Mutations in an antibody Fv modeled against a Mesorhizobium DUF982 protein

The starting design is an antibody Fv placed against a DUF982 domain-containing protein from an unclassified Mesorhizobium. All structures here are computed, so every effect on binding is a prediction rather than a measurement.

Target: MTALRRFERPVVVRVGRHSTERIVFDVNEAANILLRDLHRQTERRRVAMDACLQVLRGEAHPPAARRAFVAAALEPKILRSD

Starting design: VH: EVQLVESGGGLVQPGKSLKLSCEASGFTFRDGVMHWVRQAPGRGLESVAYIIGRQNYKKYADAVKGRFTVSRDNAKNLLFLQMNILKSEDTAMYYCARLDSDAAYWGQGTMVTVSS VL: DIQMTQSPSSLPASLGDRVTINCQASQDVGSNYNWYQQKPGKAPKLLIYYASNLADGVPSRFSGSGSGRDSSFTISSLESEDIGSYYCQQTYKAIFTFGPGTKLEIK

A model of the two together, with the target as the first chain:
Amino acid sequence: MTALRRFERPVVVRVGRHSTERIVFDVNEAANILLRDLHRQTERRRVAMDACLQVLRGEAHPPAARRAFVAAALEPKILRSD
Amino acid sequence: EVQLVESGGGLVQPGKSLKLSCEASGFTFRDGVMHWVRQAPGRGLESVAYIIGRQNYKKYADAVKGRFTVSRDNAKNLLFLQMNILKSEDTAMYYCARLDSDAAYWGQGTMVTVSS
Amino acid sequence: DIQMTQSPSSLPASLGDRVTINCQASQDVGSNYNWYQQKPGKAPKLLIYYASNLADGVPSRFSGSGSGRDSSFTISSLESEDIGSYYCQQTYKAIFTFGPGTKLEIK
């Protein structure tokens, strides 16, 4: 895939019941985490998923999706570094 | 052009300390995930530590936890590995690396030999 | 931590051969596999990322695939400059871990 979907700096989260530490480098990885690992259907999750999908469709740029993903990760307290 | 240059390797006795440095250029250093990866002679690659971001978030492999400390100076584009309580098992070529999702940049390595 | 294995550990091959190296992870890592080449005395070079994508500047004779617990790496037609060691790496869980390597030799 291209660098057009890469975050300007990675985000670190811990996900799942085994607290798997993930270094999230791009919008694809962020979207997968939102889909598979954030189970509560919150407004922040919805906003982050929409932002990621806009980037994947070529309608937006990674920085806005990154900010939305960080905000969504703070809510269930899985964010470790941003 | 991305460049990573390690220094500080050498011969050291078990139980002693050594500090490695890596000078980076050609990219926005403070945004990169920086790693130390080592390779014992004739052996495979082994991740040692990584350090991320402006908050100095860092993690270590179990084999070096409590003995090694990774740090960075973002103003000077320097990555460091402080190695304490060195063991013969720590003998290896030590590489500084930036490992992105779609690209990887490695230094030439600096050799550390731990021998009595 | 996630253990990685590779097979074969040593692979003699002739110029022009199709070469395949296999990698297994101790748990499901999806498509989070990288493949590196390391020539004697040199630092590793990234060839394949996210299981199947060529890194910039990598010849099209190199390819990869993988998902879950398995990944494979293929050279479609071996050239003399391909001699060296090849390592898989999982990038799912930090600390990222490498396979033990496969030494590719011309015979």

Heavy- and light-chain residues carry the prefixes H: and L: and are numbered sequentially along each chain; target residues have no prefix. H:Val33, H:Ile52 and L:Phe96 cover a hydrophobic patch formed by Pro10, Val12, Ile23 and Phe25. CDR-L3 lies along the strand from Thr20 to Ile23, H:Tyr50 and H:Tyr57 hydrogen-bond to Glu21, and H:Asp100 and H:Asp102 form salt bridges with Arg6. Each step is compared with the incumbent, the best design so far.

Step 1. H:Val33 to Ala with H:Asp100 to Glu gives a large predicted loss. The variant has no reliable placement on the target. Alanine probably cannot fill the space valine occupies against Pro10, Ile23 and Phe25, and the longer glutamate may suit Arg6 less well, but the effects cannot be separated.

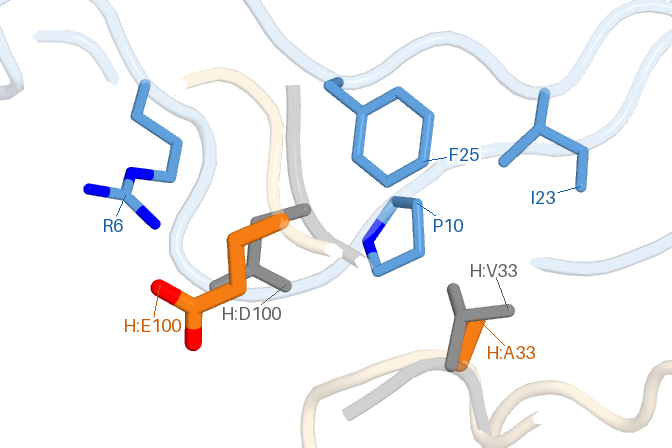
H:Val33 to Ala and H:Asp100 to Glu laid onto the incumbent's pose near Arg6, Pro10, Ile23 and Phe25, with old side chains gray, new ones orange and target residues blue. These views use one predicted model apiece and draw its polar contacts as dashes; a bond that most other predictions lack is treated as absent in the text.

Step 2. H:Ser101 to His ranks about level with the incumbent. Histidine rests against Phe25 as serine does, and its larger ring finds no additional partner.

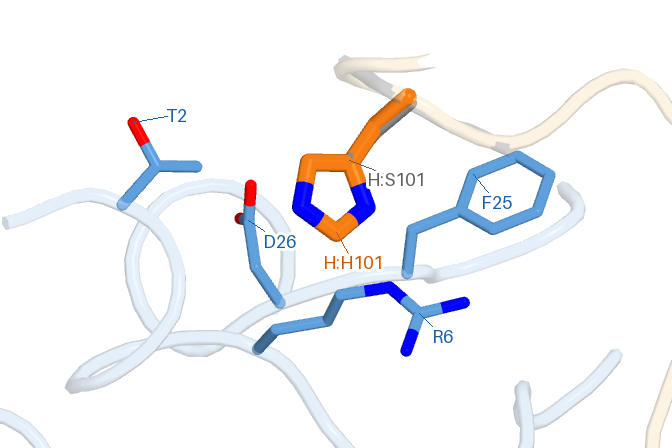
H:Ser101 to His near Arg6, Phe25 and Asp26.

Step 3. H:Ser101 to Arg yields a predicted gain and becomes the incumbent. Arginine retains the Phe25 contact and adds salt bridges to Asp26 and Glu29, so its reach and positive charge are the likely advantage. Elsewhere, H:Gln55 gains hydrogen bonds to Ser81 and the Asp82 backbone, H:Asp102 meets Leu4, and H:Asp100 loses its bridge to Arg6.

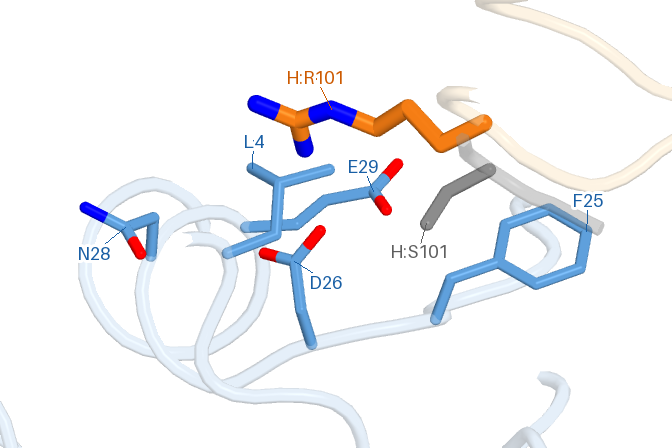
H:Ser101 to Arg near Phe25, Asp26 and Glu29.

Step 4. H:Leu99 to Arg ranks far lower. The leucine only grazes Phe25, yet the variant cannot be placed with confidence. So little contact does not explain the loss; leucine may help support CDR-H3 in a way a long, charged side chain cannot.

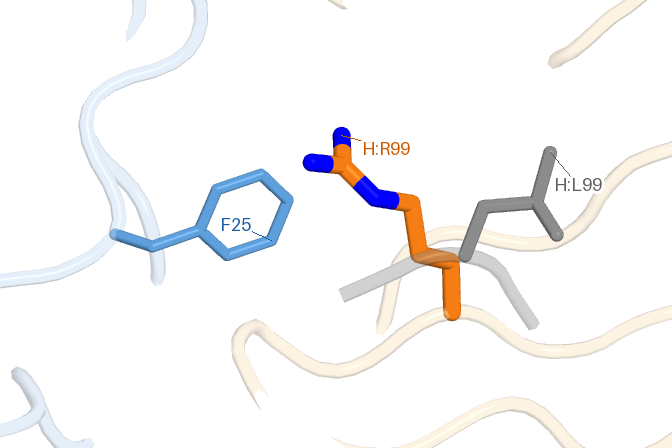
H:Leu99 to Arg near Phe25.

Step 5. H:Arg101 to Asp is strongly disfavored by the calculation. No dependable binding geometry emerges. The mutation replaces the positive partner of Asp26 and Glu29 with a negative charge, plausibly turning attraction into repulsion.

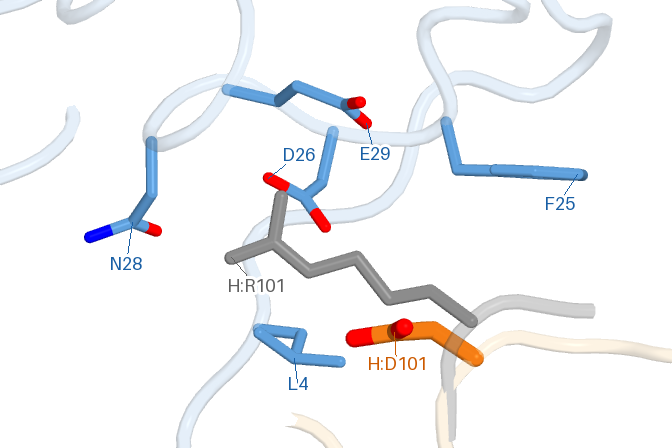
H:Arg101 to Asp laid onto the incumbent's pose near Phe25, Asp26 and Glu29.

Step 6. With L:Tyr92 to Pro, the design ranks far worse. Tyrosine lies against Thr20 and Arg22 and makes a backbone hydrogen bond with Arg22. Proline gives these up for a backbone bond to Ile23, and the distant H:Gln55 bonds disappear too. Its rigid ring probably changes how CDR-L3 meets the strand.

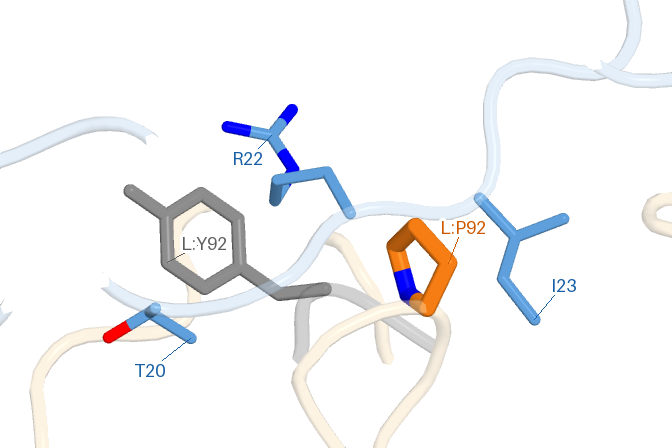
L:Tyr92 to Pro near Thr20, Arg22 and Ile23.

Step 7. H:Val33 to Ala with H:Leu99 to Val is less likely to bind, by the model. Alanine keeps no stable contact with Pro10, Ile23 or Phe25, while position 99 still just brushes Phe25. H:Ile52 now reaches Pro10, but H:Arg101 loses its bridge to Glu29. Underfilling the hydrophobic patch would fit both this result and step 1, though neither isolates the alanine.

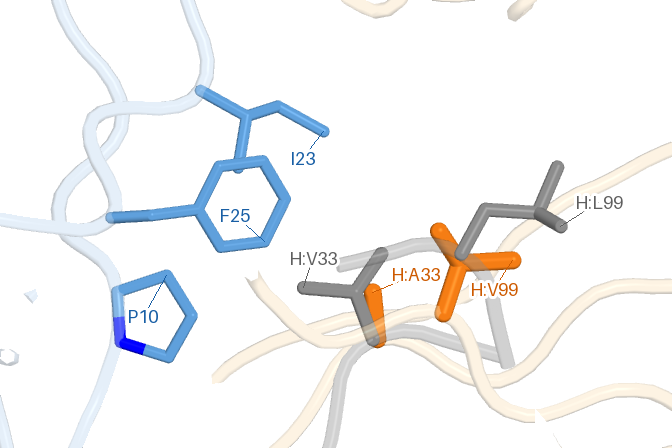
H:Val33 to Ala and H:Leu99 to Val near Pro10, Ile23 and Phe25.

Step 8. Pairing H:Asp100 to Gly with L:Tyr92 to Lys brings a predicted loss. Position 100 is marginal to the interface before and after. Lysine preserves the backbone bond and packing with Arg22 but leaves Thr20, and H:Val33 slips off Ile23. Reduced packing or a more flexible CDR-H3 could be responsible.

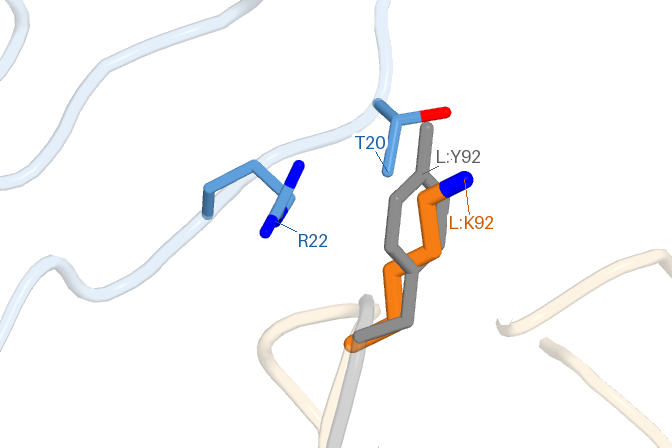
L:Tyr92 to Lys near Thr20 and Arg22.

Step 9. L:Tyr92 to Asp ranks lower. Aspartate keeps the Arg22 contacts and adds a salt bridge to it, but Thr20 is uncovered and H:Gln55 loses its hydrogen bonds. Proline, lysine and aspartate all give up Thr20, suggesting that a broad ring spanning both residues matters more here than charge.

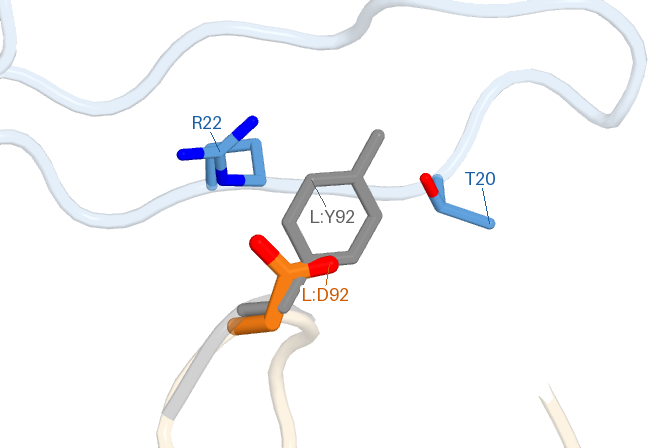
L:Tyr92 to Asp near Thr20 and Arg22.

Step 10. L:Lys93 to Gln leaves the ranking essentially unchanged. Both side chains lean on Thr20, and the positive charge appears dispensable.

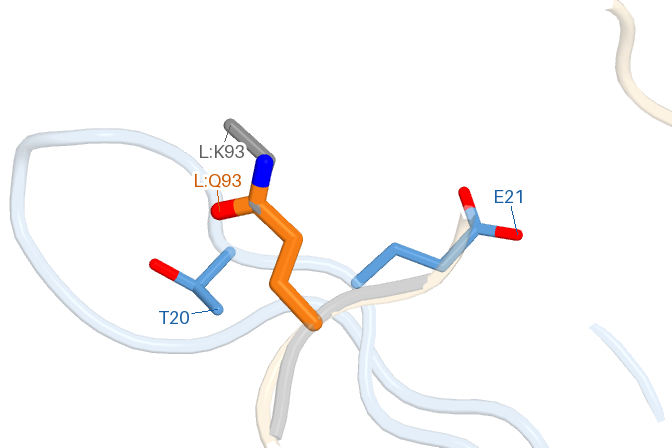
L:Lys93 to Gln near Thr20 and Glu21.

Step 11. For H:Asp31 to Tyr, the calculation shows no clear preference. Aspartate only skims Glu8, Arg9 and Pro10, whereas tyrosine settles against Glu8 and Arg9. That contact may be offset as H:Ile52 leaves Val12 and H:Arg54 leaves Arg9.

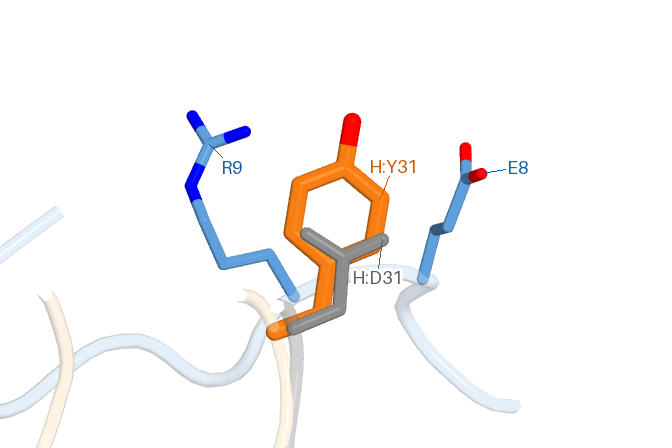
H:Asp31 to Tyr near Glu8 and Arg9.

Step 12. H:Asp31 to Asn with H:Asp102 to Ser ranks about the same. Asparagine hydrogen-bonds to Glu8 and contacts Arg9. Serine loses the Leu4 contact and the Arg6 salt bridge, but H:Asp100 takes over that bridge, which suggests either aspartate can serve Arg6.

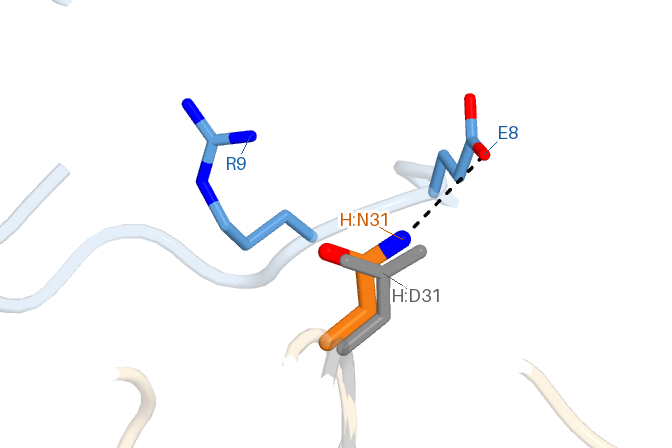
H:Asp31 to Asn near Glu8 and Arg9.

Step 13. H:Gln55 to Leu with H:Arg101 to Gln is disfavored by the calculation. Leucine cannot make the side-chain hydrogen bonds to Ser81 and Asp82, and glutamine stays on Phe25 without the bridges to Asp26 and Glu29. The Fv shifts, taking H:Val33 off Phe25. Either loss of polar contacts could contribute.

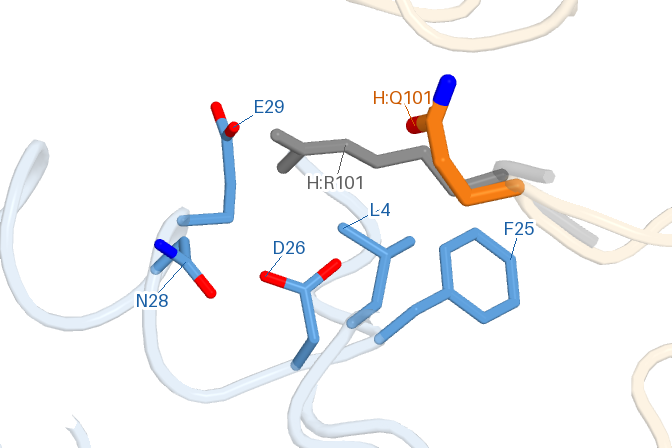
H:Arg101 to Gln near Phe25, Asp26 and Glu29.

Step 14. L:Lys93 to Ser ranks higher and is carried forward. Lysine rests on Thr20, whereas serine makes only glancing contact with Thr20 and Glu21. The contacts do not explain the gain. Since glutamine makes no difference, small size seems more relevant than removal of charge.

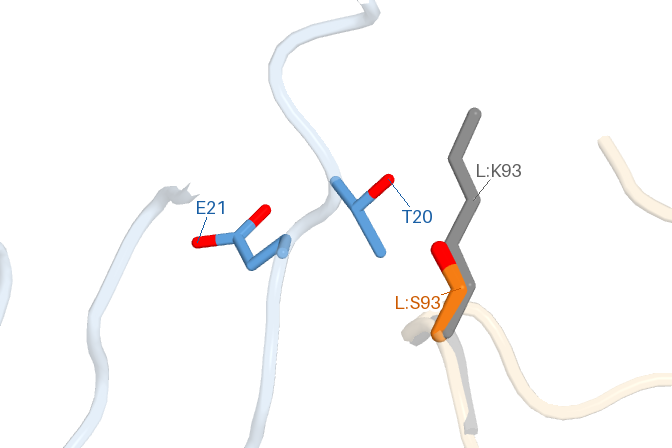
L:Lys93 to Ser near Thr20 and Glu21.

Step 15. H:Arg101 to Ser produces a large predicted loss. The arginine in this incumbent contacts Leu4 and Phe25 and bridges to Glu29; without it, the model finds no convincing pose. This supports a role for its length and charge, but the severity is unexplained, because the starting design sits on the target with serine here.

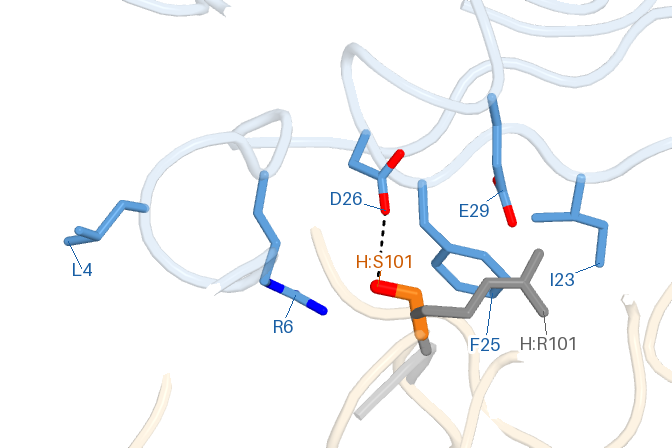
H:Arg101 to Ser near Leu4, Phe25 and Glu29.

Step 16. L:Gly30 to Arg with L:Asn32 to Leu is favored by the calculation, and both enter the incumbent. Where glycine has no lasting contact, arginine reaches Asp37 on a helix and forms a salt bridge, despite nearby Arg22 and Arg36. Leucine, like asparagine, scarcely meets Arg22. H:Arg101 also gains a hydrogen bond to the Ile23 backbone, and L:Tyr50 one to Glu29. The new bridge is a plausible cause, but neither mutation is tested alone.

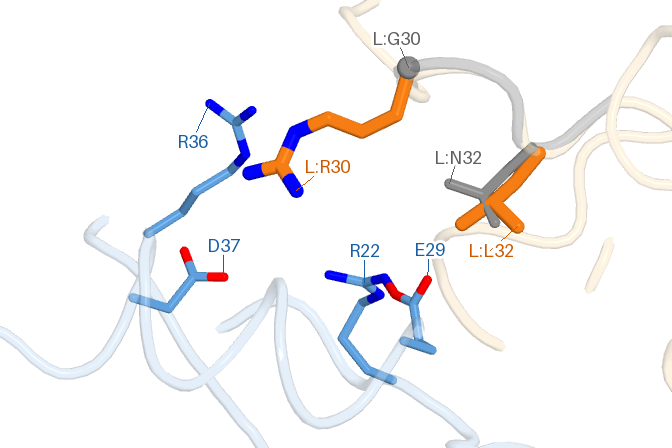
L:Gly30 to Arg and L:Asn32 to Leu near Arg22, Arg36 and Asp37.

Step 17. H:Tyr57 to His makes little predicted difference. The smaller ring loses Arg80 but keeps the Glu21 hydrogen bond and the Ser81 contact, which seem sufficient. L:Tyr50 meanwhile moves from Glu29 to Asp26 and Leu4.

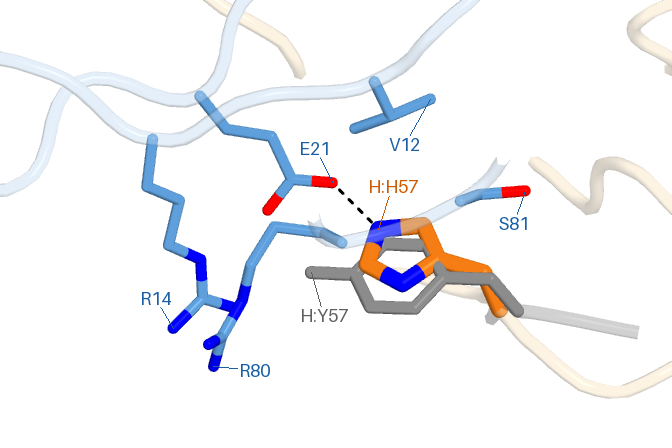
H:Tyr57 to His near Glu21, Arg80 and Ser81.

Step 18. H:Gln55 to Asp ranks on a par with the incumbent. Glutamine is by now only loosely associated with Ser81 and Asp82, so little seems to be lost when aspartate makes no persistent contact.

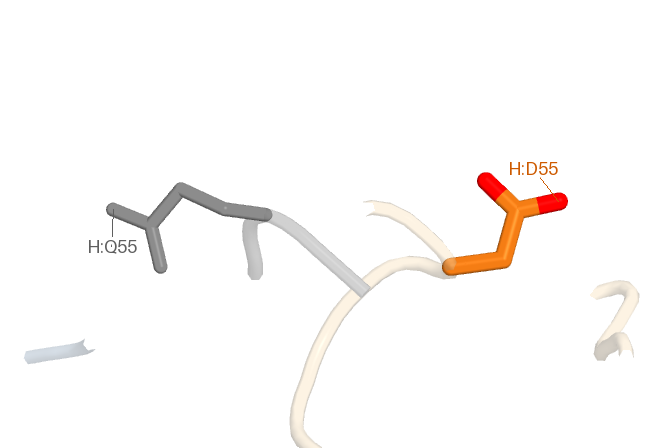
H:Gln55 to Asp with the old binder laid onto the new pose and no target residue close enough to draw.

The best design overall is that of step 16, which carries H:Ser101 to Arg, L:Lys93 to Ser, L:Gly30 to Arg and L:Asn32 to Leu. It ranks far higher than the starting design, and its interface is predicted with confidence.

Final design: VH: EVQLVESGGGLVQPGKSLKLSCEASGFTFRDGVMHWVRQAPGRGLESVAYIIGRQNYKKYADAVKGRFTVSRDNAKNLLFLQMNILKSEDTAMYYCARLDRDAAYWGQGTMVTVSS VL: DIQMTQSPSSLPASLGDRVTINCQASQDVRSLYNWYQQKPGKAPKLLIYYASNLADGVPSRFSGSGSGRDSSFTISSLESEDIGSYYCQQTYSAIFTFGPGTKLEIK

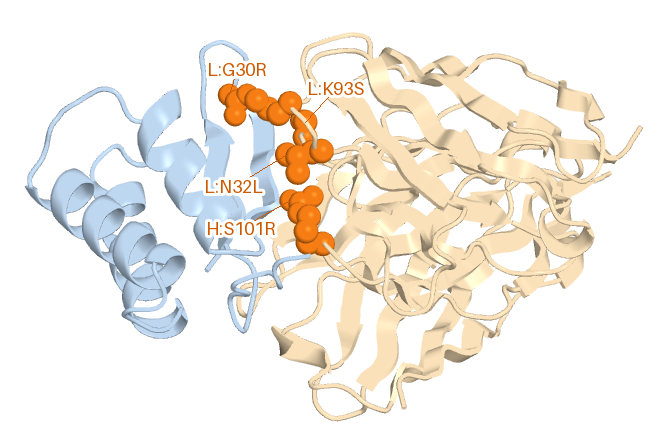
The whole final complex, with the target pale blue, the binder pale orange and side chains that differ from the start as orange spheres.

Against this target, the predictions favor hydrophobic cover over Pro10, Val12, Ile23 and Phe25, supplied by H:Val33, H:Ile52 and L:Phe96. Along the strand, they favor the broad ring of L:Tyr92 across Thr20 and Arg22, a small residue at L:93, and a ring at H:57 that can hydrogen-bond to Glu21. L:Ala94 pairs with the Glu21 backbone in both the starting and final models.

Around that core, the calculation prefers arginine at H:101, near Asp26 and Glu29, although in the final model its steady contacts are with Leu4, Phe25 and the Ile23 backbone. It also favors L:Arg30 reaching Asp37, together with L:Leu32. An aspartate in CDR-H3 pairs with Arg6, while H:31 and H:55 appear tolerant. The predictions argue against an acidic or short residue in place of H:Arg101, arginine at H:99, proline or a charged residue at L:92 and, less certainly, shrinking H:Val33.